Student: The target is a hemerythrin-like domain-containing protein from unclassified Betaproteobacteria, with this sequence: MAEFFWTDDLCTGSPLIDEDHRRLIAYVNALFEAMETAGPSDAMREAMSDLVQYTREHFGREEAEMERVRYVASLAHKSEHTNLMRQIVALKEMLESGGKINVPAVEAFLSEWLREHIVRSDSKLAAALERGARAV

The binder is a nanobody, numbered sequentially along its chain rather than by an antibody scheme, and it starts as: QVQLVESGGGLVQAGGSLRLSCAASGFTSGRGEEAWYRQAPGKEREWVAAIILLIDEIKYADSVKGRFTISRDNAKNTVYLQMNSLKPEDTAVYYCYVGSLREYWGQGTQVTVSA

A model of the two together, with the target as the first chain:
């Protein structure tokens, strides 16, 4: 059974960002558990829909913070958000139409995407937010 | 650092074949889609073929169906485009594309099909 574990390298040092990421990981793991049951189901569709909803809300909060501090890398960071959202919305729509997904590929994709985004992009944002708070 | 390196382009007579390769390296994030695009002079870049990894589907543009085949070799981390029955209108720069954390593009490889 696949599971996305919290590890120390995911910690950005921002308590608010790290709290959001722990919740996001919980939604991802709920989806992984639902996907590892047999076939498309209401539970899988609900878990996917919940993940899409939470991810949109989480990205909205990050983007608001980027605007507040006039984050210099905001366009590149938002581009990563847009790319994930497009792909998970497409997965949600495939499930809602009764289609099938490639469970091992989805698990690898989400795990690797989230780890890379958090470690590289969100860590830089967290550092910029810390500098902005000190300057105020 | 992510790199996509295309190879296998060149000059070929109409009716001939070429096999393009796209070697991927430096990826630390999952890939949702692998595709080939092409751009003829004075035209916009157009989609040719894709492997949609997240749903296990392969799709082709109508203009290449039955002539082109996209495939991948997981062990070599490489995507191929086998192009058969080539026509002068297939002349273009062919680009490898990967949709993952971001959109990644190769630098392109020229395919020229002479009458």
């Amino acid at each position: 059974m696949a599971e996305f574990f919290w590890t120390d390298d995911l910690c950005t040092g921002s308590p608010l960002i790290d709290e959001d990421h722990r919740r996001l990981i919980a939604y991802v793991n709920a989806l992984f558990e639902a996907m590892e049951t047999a076939g498309p189901s209401d539970a899988m569709r609900e878990a996917m829909s919940d993940l899409v909803q939470y991810t949109r809300e989480h990205f909205g909060r990050e983007e608001a913070e980027m605007e507040r501090v006039r984050y210099v890398a905001s366009l590149a960071h938002k581009s990563e958000h847009t790319n994930l959202m497009r792909q998970i919305v497409a997965l949600k729509e495939m499930l809602e139409s009764g289609g099938k997904i490639n469970v091992p590929a989805v698990e690898a994709f989400l795990s690797e995407w989230l780890r890379e985004h958090i470690v590289r992009s969100d860590s830089k944002l967290a550092a910029a937010l810390e500098r902005g708070a000190r300057a105020v | 650092q992510v790199q996509l390196v295309e190879s296998g382009g060149g000059l070929v007579q109409a009716g001939g074949s070429l096999r393009l390769s796209c070697a991927a390296s430096g990826f630390t994030s999952g890939r949702g889609e692998e595709a080939w695009y092409r751009q003829a002079p004075g035209k916009e870049r157009e989609w040719v073929a894709a492997i949609i990894l997240l749903i296990d589907e392969i799709k082709y543009a109508d203009s290449v169906k039955g002539r082109f085949t996209i495939s991948r070799d997981n062990a070599k981390n490489t995507v191929y485009l086998q192009m058969n029955s080539l026509k002068p209108e297939d002349t273009a720069v062919y680009y490898c594309y990967v949709g993952s954390l971001r959109e990644y593009w190769g630098q392109g490889t020229q395919v020229t099909v002479s009458a």

Where on the target does it sit?

Tutor: On a mostly helical surface spanning target residues E80 to S121, including a loop at K100, I101 and N102. The site mixes hydrophobic side chains with polar and charged ones. All structures and binding outcomes here come from a structure prediction model, not from measurement.

Student: The first variant is L54N, in CDR2. The binder's L54 lies against target L91, A105, V106 and F109, and its backbone hydrogen-bonds to that of target N102. What happens?

Tutor: Predicted affinity falls sharply from that of the starting design, and the nanobody can no longer be placed with confidence. Asparagine is close to leucine in size, so the likely problem is burying a polar amide in a hydrophobic patch.

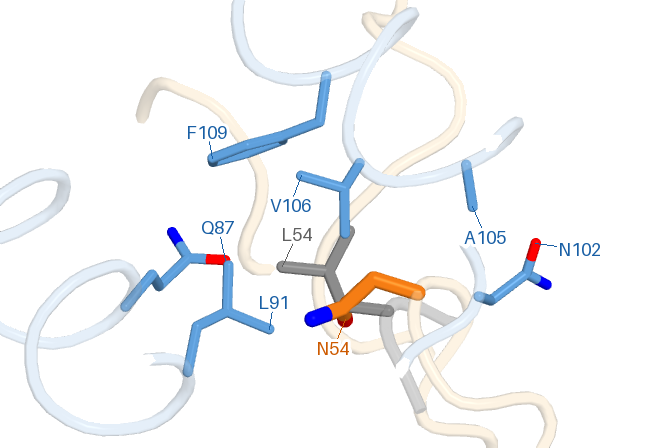
L54N laid onto the earlier pose, with the old side chain gray, the new one orange, and target residues including L91, V106 and F109 blue. Throughout, dashed lines are the polar contacts of just the one model drawn; a bond that most other predictions lack is treated as absent in the text.

Student: What about T28S in CDR1? The binder's T28 hydrogen-bonds to target E116.

Tutor: Predicted affinity is about the same, so the mutation is not kept. S28 only grazes target E112 and E116, and the backbones of binder L53 and S100 lose their hydrogen bonds to target N102 and Q87. These bonds seem to contribute little.

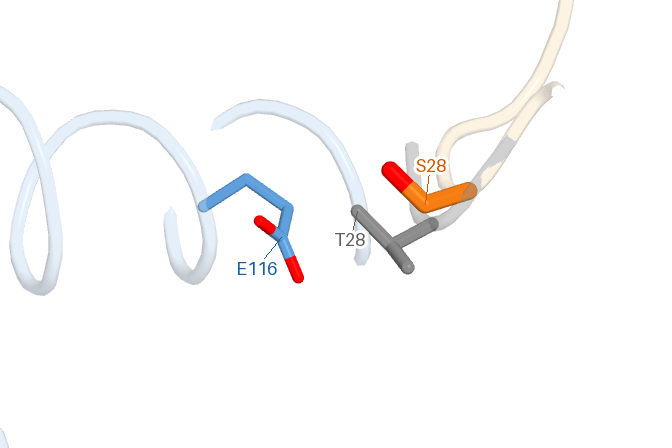
T28S beside target E116.

Student: The binder's G30 makes a backbone hydrogen bond to target E112. How does G30R fare?

Tutor: It is disfavored by the calculation, and no reliable pose emerges. Arginine might seem a good partner for a glutamate, but perhaps there is no room for it, or the loop needs glycine's flexibility.

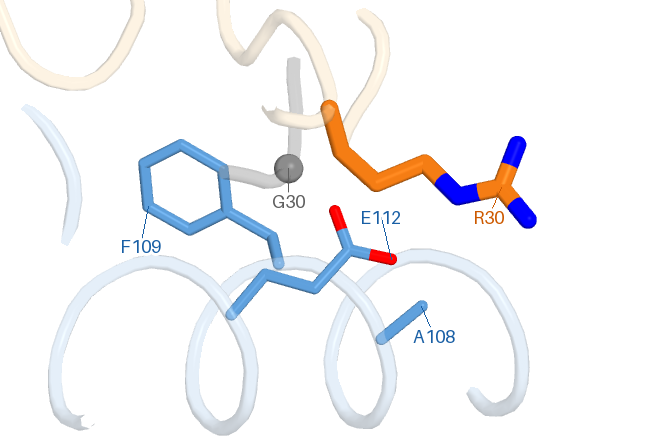
G30R with target A108, F109 and E112.

Student: And G32I? That binder glycine, also in CDR1, just brushes target Q87 and F109.

Tutor: Predicted affinity hardly moves, and glycine stays. I32 rests against target F109 and the pose shifts. Binder L54 gains contact with target M94, and binder L101 a backbone hydrogen bond to target Q87. Binder T28 switches from target E116 to E112, while binder S29 and G30 lose their contacts with those glutamates. The gains and losses may cancel.

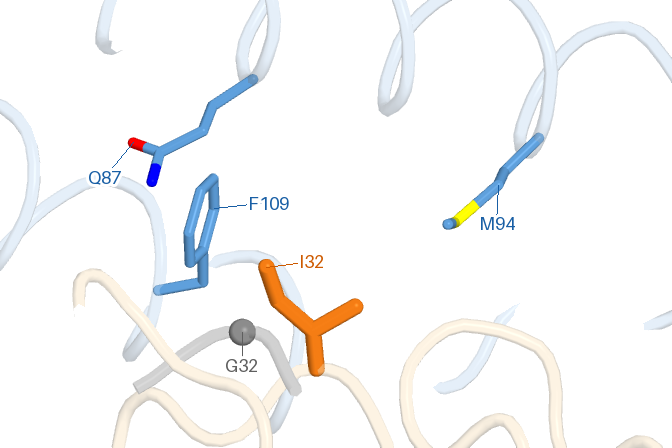
G32I with target Q87, M94 and F109.

Student: L54P puts proline in place of the binder leucine that meets the hydrophobic patch and the backbone of target N102. What follows?

Tutor: Predicted affinity is far lower, with no trustworthy placement. Proline lacks a backbone NH, restricts the loop's shape and cannot reach as far as leucine, so it could disturb both the backbone pairing and the packing.

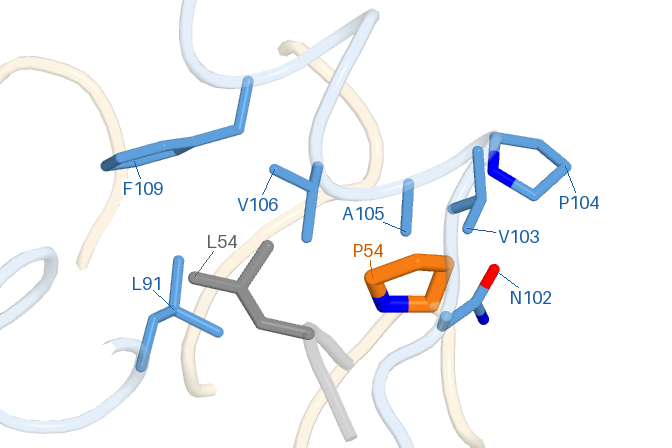
L54P laid onto the earlier pose, near target L91, N102, V106 and F109.

Student: Next door, binder L53 hydrogen-bonds through its backbone to target N102. What does L53A do?

Tutor: It leaves predicted affinity essentially unchanged and is not carried forward. A53 makes the same bond, which suggests that the leucine side chain adds little in this design.

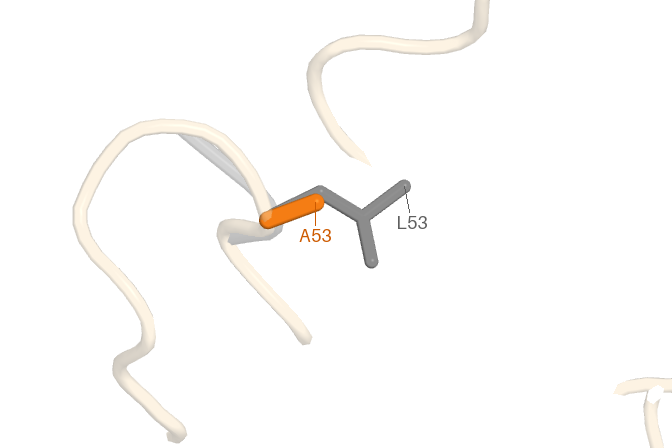
L53A, with no target residue close enough to be drawn.

Student: In CDR3, binder R102 lies against target E80 and forms a salt bridge with it. How about R102N?

Tutor: The calculation has no real preference, so the starting design remains the best design so far. The asparagine only skims target S79, E80, N83 and R120. Binder S100 gains a backbone hydrogen bond to target N83, while binder L53 loses its bond to target N102. The salt bridge may be worth little, as is common where water competes for the charges.

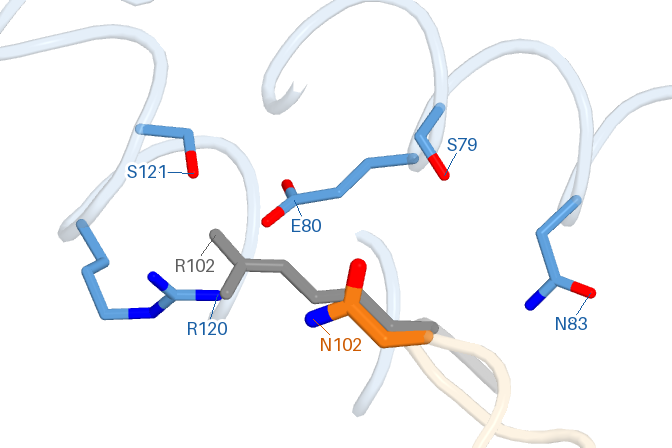
R102N with target S79, E80, N83 and R120.

Student: L54I swaps the binder leucine facing target L91, A105, V106 and F109 for its isomer. What is the result?

Tutor: Predicted affinity falls, though less than with asparagine or proline, and the pose is uncertain. Isoleucine is similarly hydrophobic but branches nearer the backbone, so this patch appears to select for shape as well.

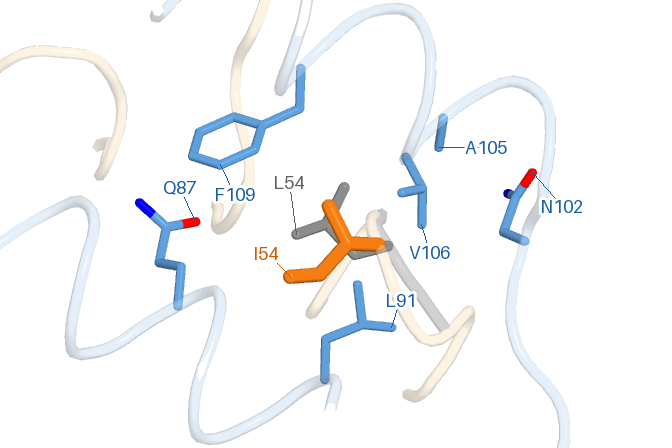
L54I among target L91, A105, V106 and F109.

Student: Binder G99, in CDR3, makes only glancing contact with target Q87. What comes of G99Q?

Tutor: Predicted affinity rises, making this the best design so far. Q99 lies along target Q87 and hydrogen-bonds both to it and to the backbone of target N83, although binder S100 loses its backbone bond to Q87. Glutamine probably bridges a gap, bringing an amide that can both donate and accept hydrogen bonds to a polar stretch of helix.

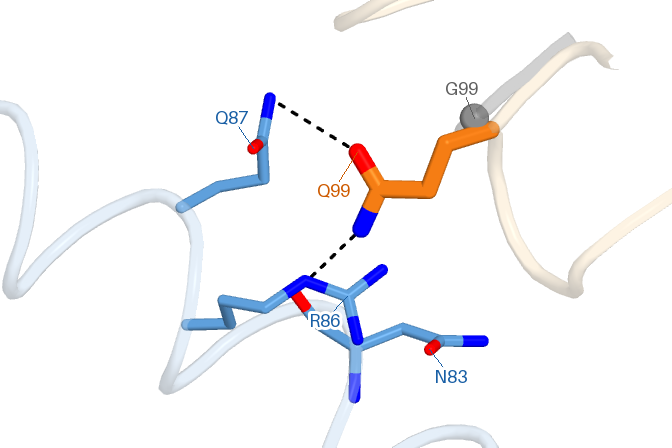
G99Q with target N83, R86 and Q87.

Student: With Q99 in place, what does G32F do? The binder's glycine scarcely reaches target Q87 and F109.

Tutor: Predicted affinity falls steeply, and the model finds no convincing pose. Isoleucine is tolerated here in the starting design, so a side chain as such is not the trouble. The larger, rigid ring may not fit, particularly with binder Q99 now beside target Q87.

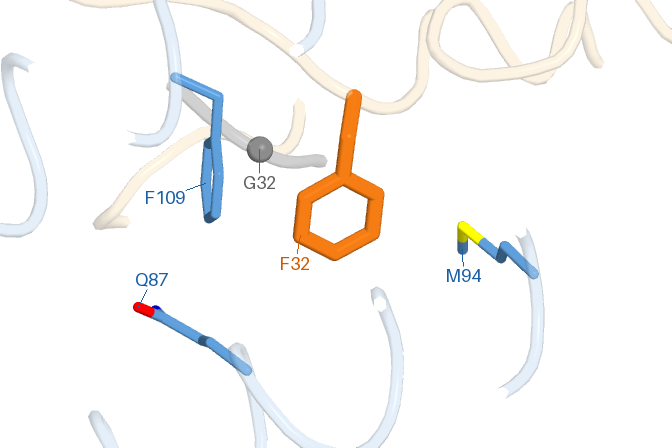
G32F near target Q87, M94 and F109.

Student: And L53A on the Q99 design, where binder L53 lightly touches target N102 and A105?

Tutor: This time predicted affinity is lower, so leucine stays. A53 makes a backbone hydrogen bond to target N102, and binder R31 settles against target A108, F109 and E112. However, the hydrogen bonds from binder G30 to target E112 and from binder Q99 to target Q87 disappear. Leucine may indirectly support the arrangement Q99 needs, which would explain why the same mutation is neutral in the starting design.

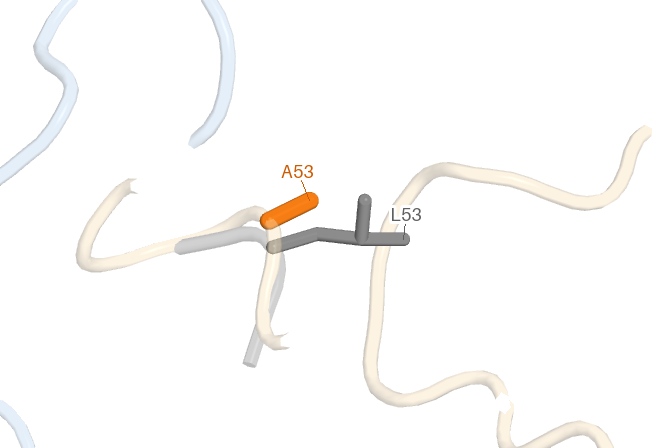
L53A in the Q99 design, with no target residue near enough to show.

Student: Binder L54 now touches target Q87 as well as the hydrophobic patch and the N102 backbone. How does L54D do?

Tutor: It is strongly disfavored by the calculation, and its contacts cannot be assigned reliably. Stripping water from a carboxylate to place it among hydrophobic side chains is costly, which is the likely reason.

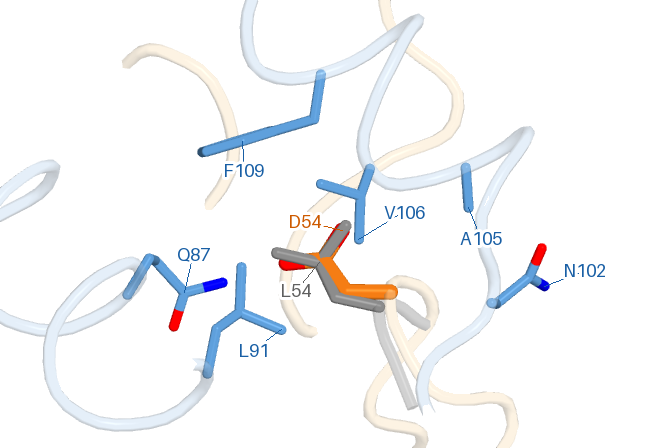
L54D laid onto the earlier pose, with target Q87, L91, V106 and F109.

Student: Binder I52, in CDR2, has no consistent contact with the target. What happens with I52N?

Tutor: Predicted affinity is higher, and N52 joins Q99 in the best design so far. The asparagine hydrogen-bonds to target Q87. Elsewhere, binder L101 gains packing against target E116, and binder I55 loses it against target I101. The benefit plausibly comes from giving Q87 another polar partner, which isoleucine cannot be.

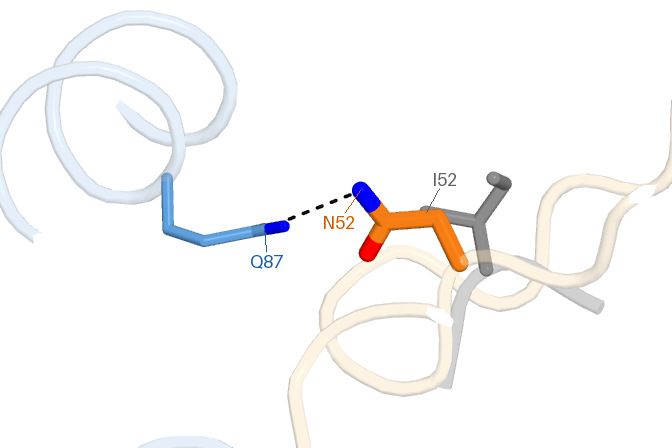
I52N beside target Q87.

Student: What about I55E? The binder's I55 sits against target L91 and M94.

Tutor: There is a large fall in predicted affinity, so isoleucine stays. E55 still touches M94 but leaves L91, and the pose shifts. New contacts form, including a salt bridge from binder D56 to target K100, but binder N52 loses its bond to target Q87, and binder S29 and G30 let go of target E112. A charge probably suits this hydrophobic surface poorly and displaces the loop.

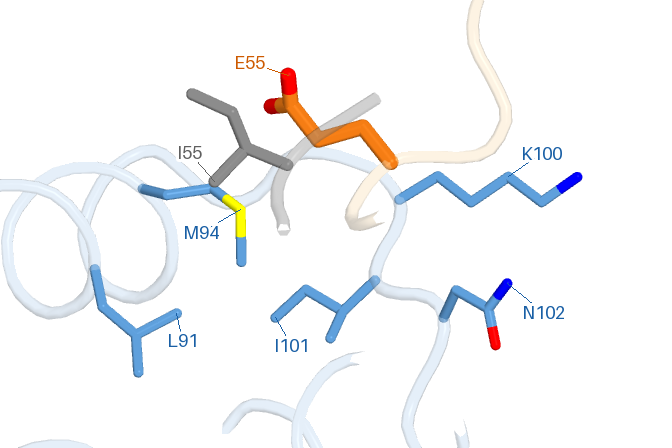
I55E with target L91, M94, K100 and I101.

Student: In CDR3, binder L101 contacts target E80, W113, E116 and H117, with a backbone hydrogen bond to target N83. How does L101V compare?

Tutor: The calculation favors it, and V101 is carried forward with N52 and Q99. Valine keeps all those contacts except H117, while binder S29 loses its packing against target E112. The contacts alone do not explain the gain. Perhaps the shorter, less flexible side chain fits with less strain.

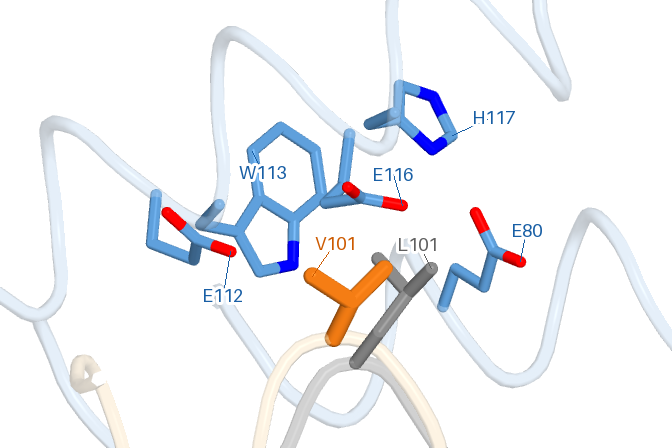
L101V among target E80, W113, E116 and H117.

Student: Q99G restores the binder's original glycine. Here Q99 lies against target N83 and Q87 and hydrogen-bonds to both. What is the effect?

Tutor: Predicted affinity falls, so glutamine is retained. G99 has no lasting contact with the target, which supports the idea that glutamine's interactions still matter alongside binder N52 and V101.

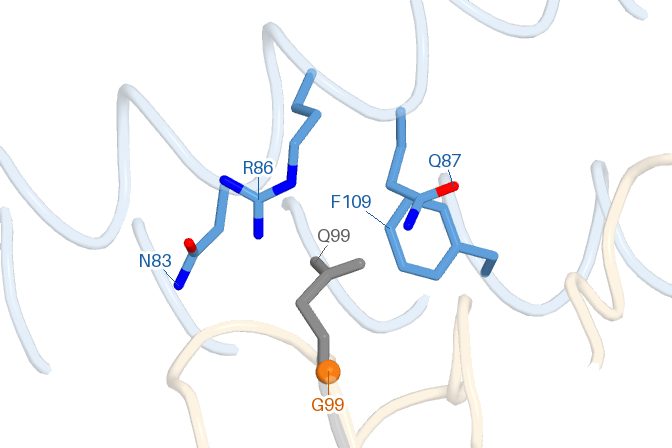
Q99G with target N83, R86, Q87 and F109.

Student: Which design is best overall?

Tutor: The one carrying I52N, G99Q and L101V. Its predicted affinity is far higher than the starting design's, though confidence in the modelled interface is only moderate. Its sequence is: QVQLVESGGGLVQAGGSLRLSCAASGFTSGRGEEAWYRQAPGKEREWVAAINLLIDEIKYADSVKGRFTISRDNAKNTVYLQMNSLKPEDTAVYYCYVQSVREYWGQGTQVTVSA

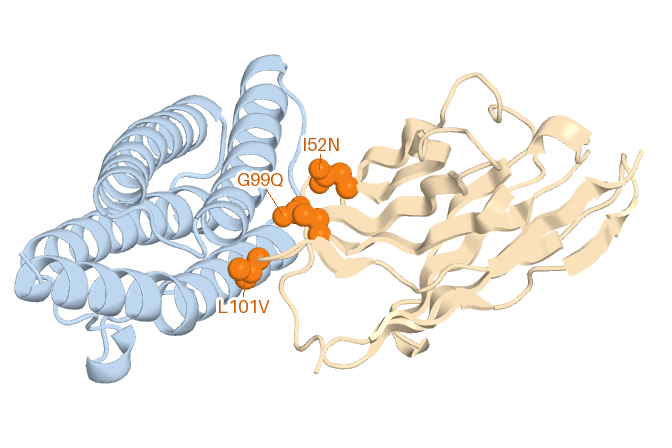
The final complex, with the target pale blue, the binder pale orange, and side chains that differ from the start as orange spheres.

Student: So what does this target want from a binder?

Tutor: The predictions favor hydrophobic packing from CDR2 next to a polar network around target Q87. Binder position 54 is best as leucine, fitted against target L91, A105, V106 and F109, with its backbone paired to target N102. Binder position 55 prefers hydrophobic isoleucine to glutamate against target L91 and M94. Amides at binder positions 52 and 99 supply hydrogen bonds to target Q87 and, from 99, the N83 backbone. At binder position 101, compact valine is favored over leucine beside target W113.

Binder positions 28 and 102 look more forgiving, each on the evidence of one mutation, while L53 is worth keeping once Q99 is present. The predictions argue against a polar residue, a charge, proline or even isoleucine at binder position 54, a negative charge at 55, and, in CDR1, arginine at 30 or phenylalanine at 32.